The target is the trafficking protein particle complex subunit BET3 from Fungi incertae sedis.

Target sequence: MVLQLVKDYEDYDLVNKQLETMGYNTGMRLIDDFLARTQLKSASCKEFRTVMEIVAKVGFKMYLNIVPTETFTDDKHCTLTLVENPLAENVELPQQAIREGLWYSSWYCGVLKGALEMVQLEVNVSFLSDVLRGDETTELQVELVRILDEQVPVNDD

Starting binder sequence: SNMSKESKKLEEEIIKEIEDFIENSLAEPSEKEVMKDVKKILKGFFALIANLPSKKLRKGLLKDIKEFLKAIKKEAKKRRKRRKKRKKK

Modelled complex:
């Protein structure tokens, strides 16, 4: 029993980890595109609250056409509440996969980590709930771990 | 355009790789079931990608998906070898 359960979860755990890795790479690409489209400077904003407001009100709108509600419980914790999960529009997952630990929306966690790291914010991202897993809402928690120092450019003109 | 044809070709290659994996007699039944779910997930990403505003983003994400699939297949092979070693004991 225990050995079989470990093996089953390892298979979907691998999928979850690779979804997050894929999201991380996507997030880095999104920031390059975002800055080009909005003319914002990456070095101009290091405030976690300000960045999360831009992510929620501009970033999600631009790429997913939704505007999550951001809620701050303190200066290091932001919850994003999504009215709908765009990943759910074209996917119906078997209940067996969900029971065996598939977190298809792990991609969002990667996207936020990769995008925020590109603007010098190291975060942890996890789901509080997801409609794709049968919950009533989709909620992400973003925890600021640290602000990353940027190396001074060699040509400081 | 050439970029649109290239993107569709990449999507077809990804789906074919999954289908070949599912039909591979060396893959265990549990691996085949996981890959069927991966196929569903990736088709959902293709739909999401089609709505991204930049061709460069769409192409980049398709390449990331191909790397995702490569990583899944590589790890599945490693786990199969570990299971065979355990059964020999």
């Amino acid at each position: 029993m225990v050995l079989q359960l470990v093996k089953d979860y390892e298979d979907y755990d691998l999928v979850n980890k690779q979804l997050e890795t894929m999201g991380y790479n996507t997030g880095m690409r999104l920031i390059d595109d975002f800055l080009a489209r909005t003319q914002l400077k990456s070095a101009s904003c290091k405030e976690f609250r300000t960045v999360m407001e831009i992510v929620a009100k501009v970033g999600f709108k631009m790429y997913l056409n939704i505007v999550p509600t951001e809620t701050f419980t303190d200066d290091k914790h932001c919850t994003l509440t999504l009215v709908e999960n765009p990943l759910a529009e074209n996917v119906e997952l078997p209940q067996q996969a969900i029971r065996e630990g598939l977190w298809y929306s792990s991609w969002y966690c990667g996207v936020l980590k990769g995008a925020l790291e590109m603007v010098q914010l190291e975060v942890n991202v996890s789901f509080l709930s997801d409609v794709l897993r049968g919950d009533e809402t989709t909620e992400l928690q973003v925890e600021l771990v640290r602000i990353l120092d940027e190396q001074v450019p060699v040509n400081d003109d | 355009s050439n970029m649109s044809k290239e993107s569709k070709k990449l999507e077809e290659e990804i789906i074919k790789e999954i289908e070949d994996f599912i039909e591979n007699s060396l893959a265990e039944p549990s691996e085949k079931e996981v890959m069927k779910d991966v196929k569903k997930i990736l088709k959902g990403f293709f739909a999401l990608i089609a709505n991204l505003p930049s061709k460069k983003l769409r192409k980049g994400l398709l390449k990331d998906i191909k790397e995702f699939l490569k990583a899944i297949k590589k790890e599945a092979k490693k786990r199969r070898k570990r299971r065979k070693k355990r059964k020999k004991k």

All structures and binding outcomes here were predicted by computation, and none was measured.

## Mutant 1

Changing aspartate 37 to valine, in the binder's second helix, improved predicted binding. The aspartate had hydrogen-bonded to target Tyr12 and rested against Pro94. Valine gave up the bond but packed against both residues and Ala97, suggesting that this largely nonpolar patch preferred a compact hydrophobic group to a charge. This mutant became the parent sequence.

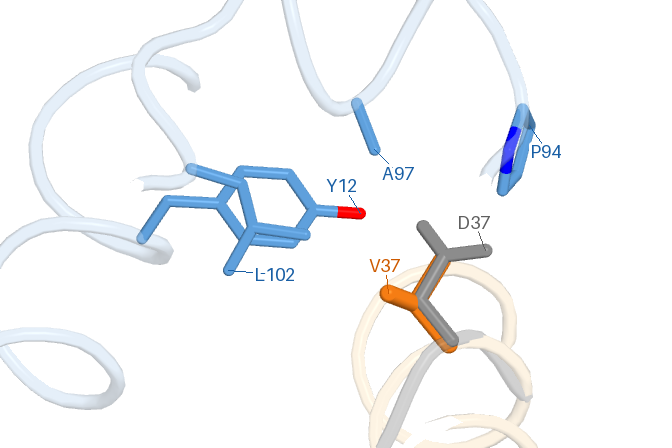
Aspartate 37 (gray) to valine (orange), with target Tyr12, Pro94, Ala97 and Leu102 in blue. Throughout, dashed lines are the polar contacts of just the one model drawn; some don't hold up in repeat predictions, and the text doesn't count them.

## Mutant 2

Mutating phenylalanine 45 to tyrosine left predicted binding unchanged. Either ring extended from helix 2 to target Leu19, Met22, Leu87, Tyr104 and Trp107, so the added hydroxyl seemed merely tolerated in this hydrophobic pocket. The parent kept phenylalanine.

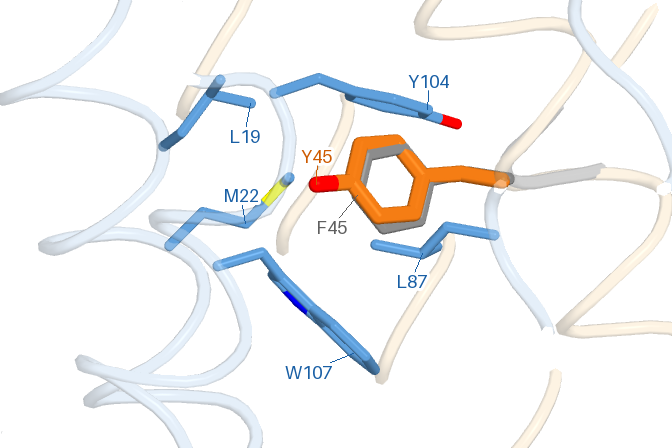
Phenylalanine 45 to tyrosine, among target Leu19, Met22, Leu87, Tyr104 and Trp107.

## Mutant 3

Glutamate 75 to aspartate, in helix 3, had a neutral predicted effect. The shorter acid still touched target Leu14, although binder Leu61 lost contact with target Thr26. The mutation was not kept.

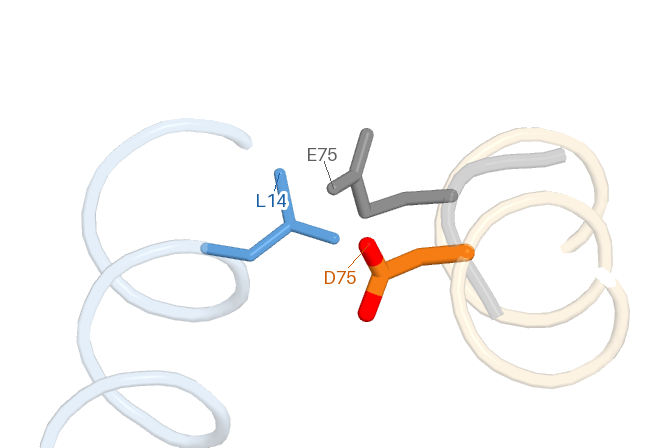
Glutamate 75 to aspartate, beside target Leu14.

## Mutant 4

With isoleucine 41 changed to threonine, the mutant ranked level with the parent. This smaller, more polar helix 2 residue no longer reached target Leu102, but preserved the packing and backbone hydrogen bond with Tyr104, which apparently sufficed. Isoleucine stayed.

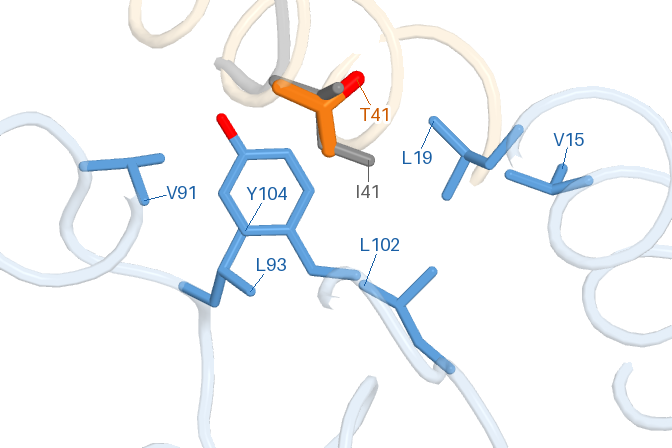
Isoleucine 41 to threonine, with nearby target residues including Leu102 and Tyr104.

## Mutant 5

Glycine 44 to leucine was predicted to weaken binding. The glycine, in helix 2, had only grazed target Asn90 and Tyr104. Leucine reached Leu87 and Val91, but binder Ala47 parted from target Asn90, and binder Leu61 from target Thr26. The added bulk may have kept the helices from settling closely, and it was discarded.

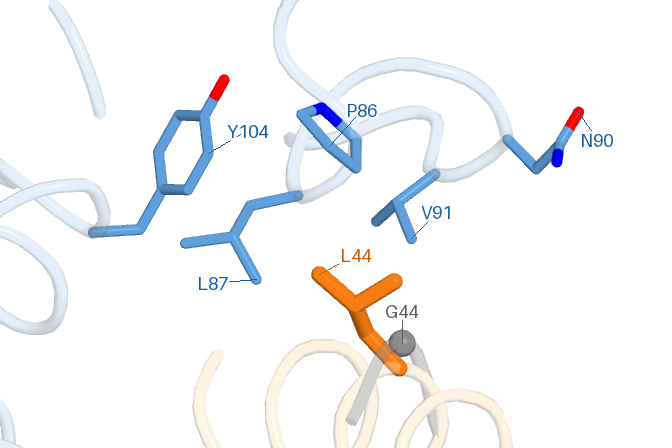
Glycine 44 to leucine, near target Leu87, Asn90, Val91 and Tyr104.

## Mutant 6

The predicted effect of isoleucine 41 to phenylalanine was negative. The ring touched target Leu19 and Tyr104, losing the Leu102 contact and the backbone hydrogen bond to Tyr104. Since threonine had lost Leu102 without penalty, ring bulk or the missing bond was the likelier cause. The parent retained isoleucine.

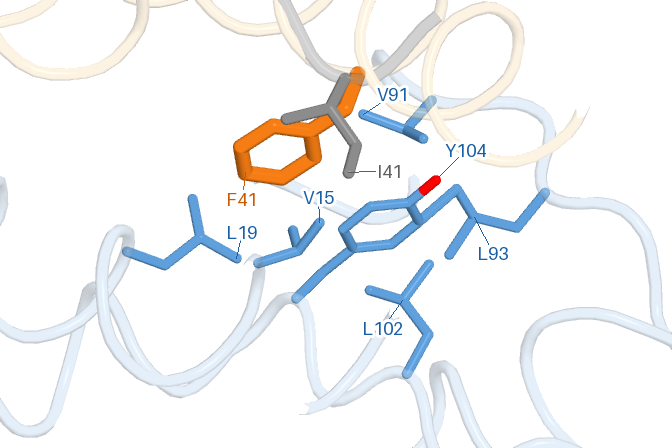
Isoleucine 41 to phenylalanine, with target Leu19, Leu102, Tyr104 and their neighbors.

## Mutant 7

Predicted binding held steady when aspartate 64 was mutated to alanine in helix 3. Alanine still lay against target Met22 but lacked the hydrogen bond to Thr26 and the salt bridge to Arg29. Elsewhere, binder Arg79 gained packing with target Glu10, while binder Leu61 left target Thr26. The aspartate's polar links appeared dispensable, but with no gain, the mutation was dropped.

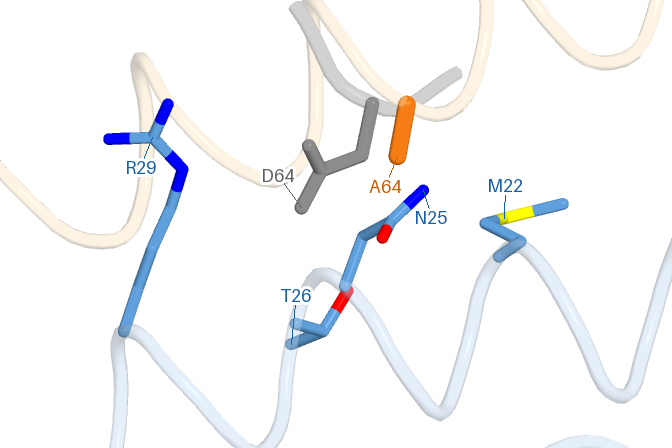
Aspartate 64 to alanine, facing target Met22, Asn25, Thr26 and Arg29.

## Mutant 8

Leucine 48 to isoleucine made no appreciable difference to predicted binding. Leucine had packed from helix 2 against target Leu64 and Trp107, whereas its isomer reached only Leu64. The site seemed to accept either hydrophobic shape, and leucine remained.

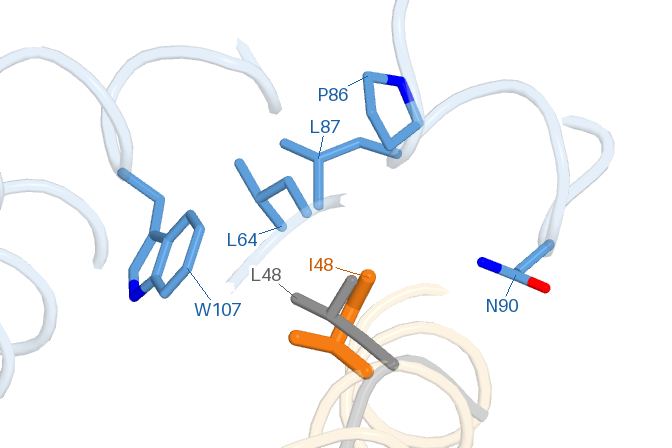
Leucine 48 to isoleucine, with target residues including Leu64 and Trp107.

## Mutant 9

Replacing arginine 79 with tyrosine gave about the same ranking. The arginine, late in helix 3, had formed a salt bridge with target Asp11, while tyrosine made no lasting target contact. That bridge probably contributed little, as is common for exposed charge pairs. The parent was kept.

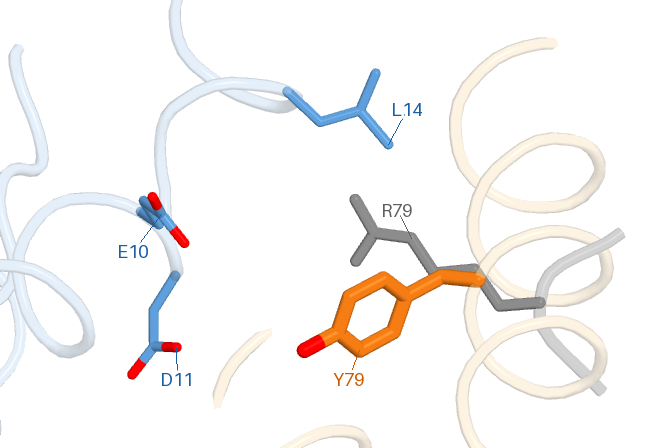
Arginine 79 to tyrosine, near target Glu10, Asp11 and Leu14.

## Mutant 10

Valine 37 to glutamate was predicted to diminish binding greatly. The packing against target Tyr12, Pro94 and Ala97 disappeared, leaving glutamate just brushing Val6. The binder shifted: its Val34 left target Asp11 and Tyr12, its Ile41 left target Leu102, and its Ile72 met target Tyr9. As with the original aspartate, a charge seemed ill suited to this patch, and valine stayed.

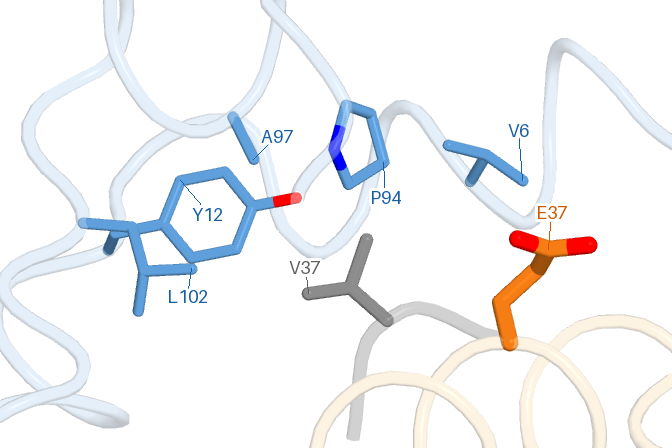
Valine 37 to glutamate, with target Val6, Tyr12, Pro94, Ala97 and Leu102.

## Mutant 11

Phenylalanine 45 to tryptophan neither raised nor lowered predicted binding. The larger ring kept target Leu19, Met22, Tyr104 and Trp107 but lost Leu87, while binder Leu61 gained target Arg29. The pocket appeared to accommodate different aromatics without rewarding size. Tryptophan was not adopted.

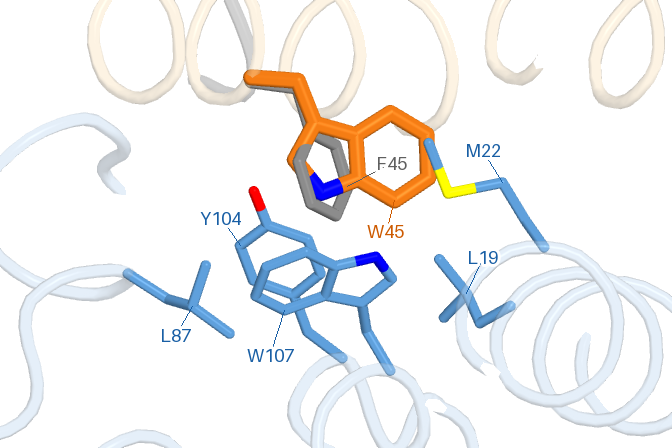
Phenylalanine 45 to tryptophan, surrounded by target Leu19, Met22, Leu87, Tyr104 and Trp107.

## Mutant 12

Predicted binding was unchanged by glutamate 75 to leucine. Leucine maintained the contact with target Leu14 and added Gln18. Together with the aspartate mutant, this suggested that neither charge nor extra packing mattered much here, and glutamate remained.

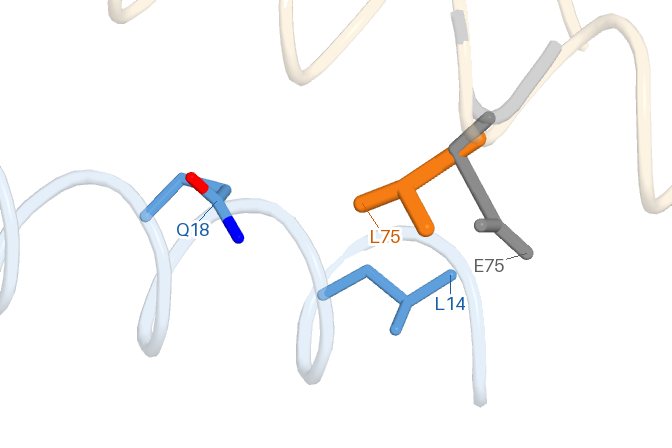
Glutamate 75 to leucine, beside target Leu14 and Gln18.

## Mutant 13

The leucine 69 to lysine mutant ranked lower and was set aside. Neither side chain at this helix 3 position consistently touched the target. Binder Asp64 gained target Asn25, binder Leu61 lost target Thr26, and binder Lys63 moved away from the like charge of target Arg29. These shifts offered no clear explanation, though lysine may have disturbed the binder's own packing.

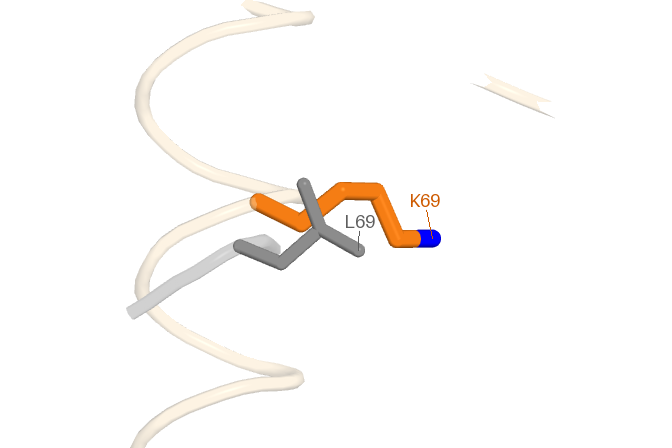
Leucine 69 to lysine, with no target residue near enough to show.

## Mutant 14

Isoleucine 65 to valine was predicted to strengthen binding. Both residues packed from helix 3 against target Met22, so the local contact did not explain the gain. Further along, binder Arg79 gained packing with target Leu14 and a hydrogen bond to the Glu10 backbone. Binder Lys63 withdrew from target Arg29, although binder Arg83 approached the similarly positive target Lys7. The smaller side chain may have let the helix seat better. This mutant, carrying Val37 and Val65, became the parent sequence.

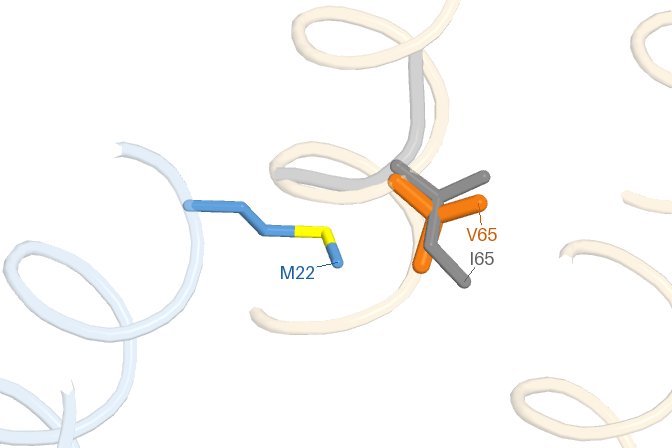
Isoleucine 65 to valine, against target Met22.

## Mutant 15

Mutating valine 37 to tryptophan sharply reduced predicted binding. Tryptophan retained target Tyr12, Pro94 and Ala97 and added Leu102. However, binder Ile41 lost Leu102, binder Arg79 lost target Leu14, and binder Lys63 again neared target Arg29. The ring was probably too large for the patch, despite being hydrophobic, and valine was retained.

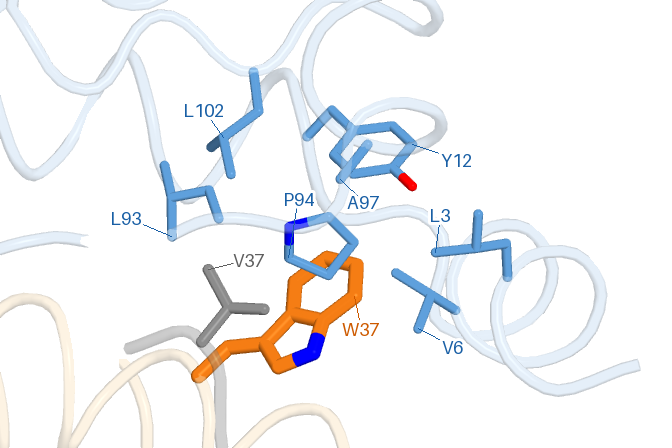
Valine 37 to tryptophan, with target residues including Tyr12, Pro94, Ala97 and Leu102.

## Mutant 16

Phenylalanine 45 to tyrosine, now in the parent containing Val65, again had a neutral predicted effect. This time tyrosine kept target Met22 and Trp107, lost Leu19, Leu87 and Tyr104, and hydrogen-bonded to Thr26 and Trp107. Binder Ile41 gained a backbone hydrogen bond with target Tyr104, and binder Arg83 moved off target Lys7. The polar gains may have offset the lost packing. Phenylalanine stayed.

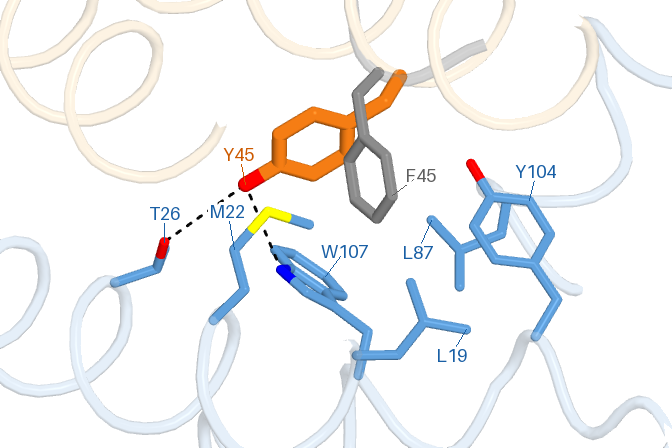
Phenylalanine 45 to tyrosine, with target Leu19, Met22, Thr26, Leu87, Tyr104 and Trp107.

## Mutant 17

Alanine 47 to leucine had a strongly negative predicted effect and was not kept. Both side chains touched target Asn90 from helix 2, but the contacts of helix 3 changed. Binder Leu57 lost target Tyr63, and binder Leu61 and Asp64 both lost target Thr26. New contacts, a salt bridge from binder Lys56 to target Asp32 and packing of binder Asp64 against target Asn25, evidently did not compensate. Extra bulk beside Asn90 may have nudged the binder out of place.

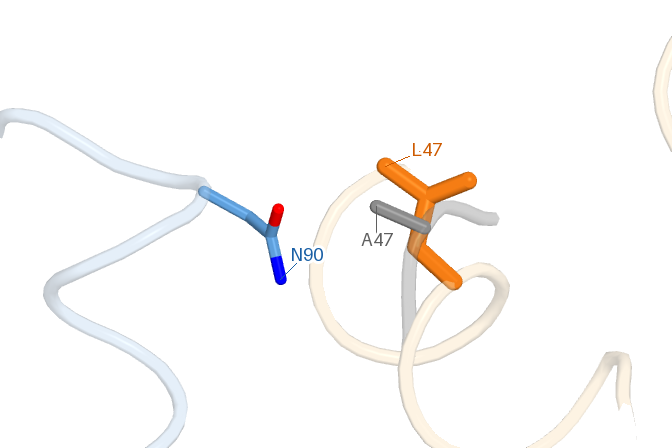
Alanine 47 to leucine, next to target Asn90.

## What the target favors

The best design overall was mutant 14, combining aspartate 37 to valine with isoleucine 65 to valine. It ranked higher than the starting binder, and its interface was predicted with confidence.

Final binder sequence: SNMSKESKKLEEEIIKEIEDFIENSLAEPSEKEVMKVVKKILKGFFALIANLPSKKLRKGLLKDVKEFLKAIKKEAKKRRKRRKKRKKK

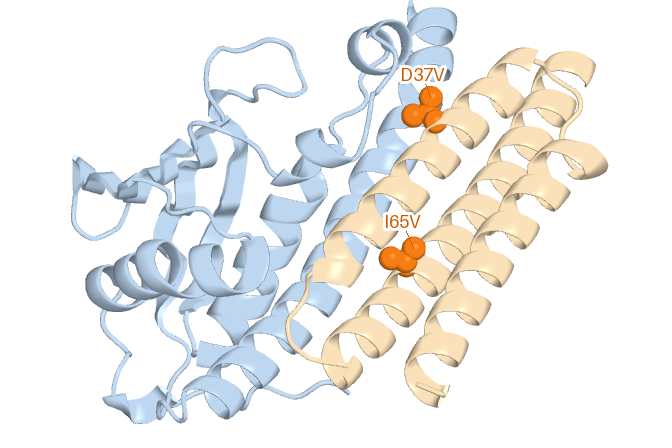
The final complex, with the target pale blue, the binder pale orange and the mutated side chains as orange spheres.

The predictions favored a mostly hydrophobic interface carried by binder helices 2 and 3. Position 37 did best with compact, nonpolar valine against target Tyr12, Pro94 and Ala97. Position 45 accepted every aromatic tried near target Met22 and Trp107, and position 65 preferred valine to isoleucine beside Met22. Isoleucine or threonine suited position 41, and leucine or isoleucine suited position 48. Binder Val34, Val38, Leu57, Phe68 and Ile72 also supplied packing in the model but were never varied.

The polar side chains at binder positions 64, 75 and 79 could each be replaced with little predicted effect. The predictions argued against an acid or tryptophan at 37, phenylalanine at 41, leucine in place of the small Gly44 or Ala47, and lysine in place of Leu69. Overall, they favored side chains sized to the available space over larger ones that merely touched more of the target.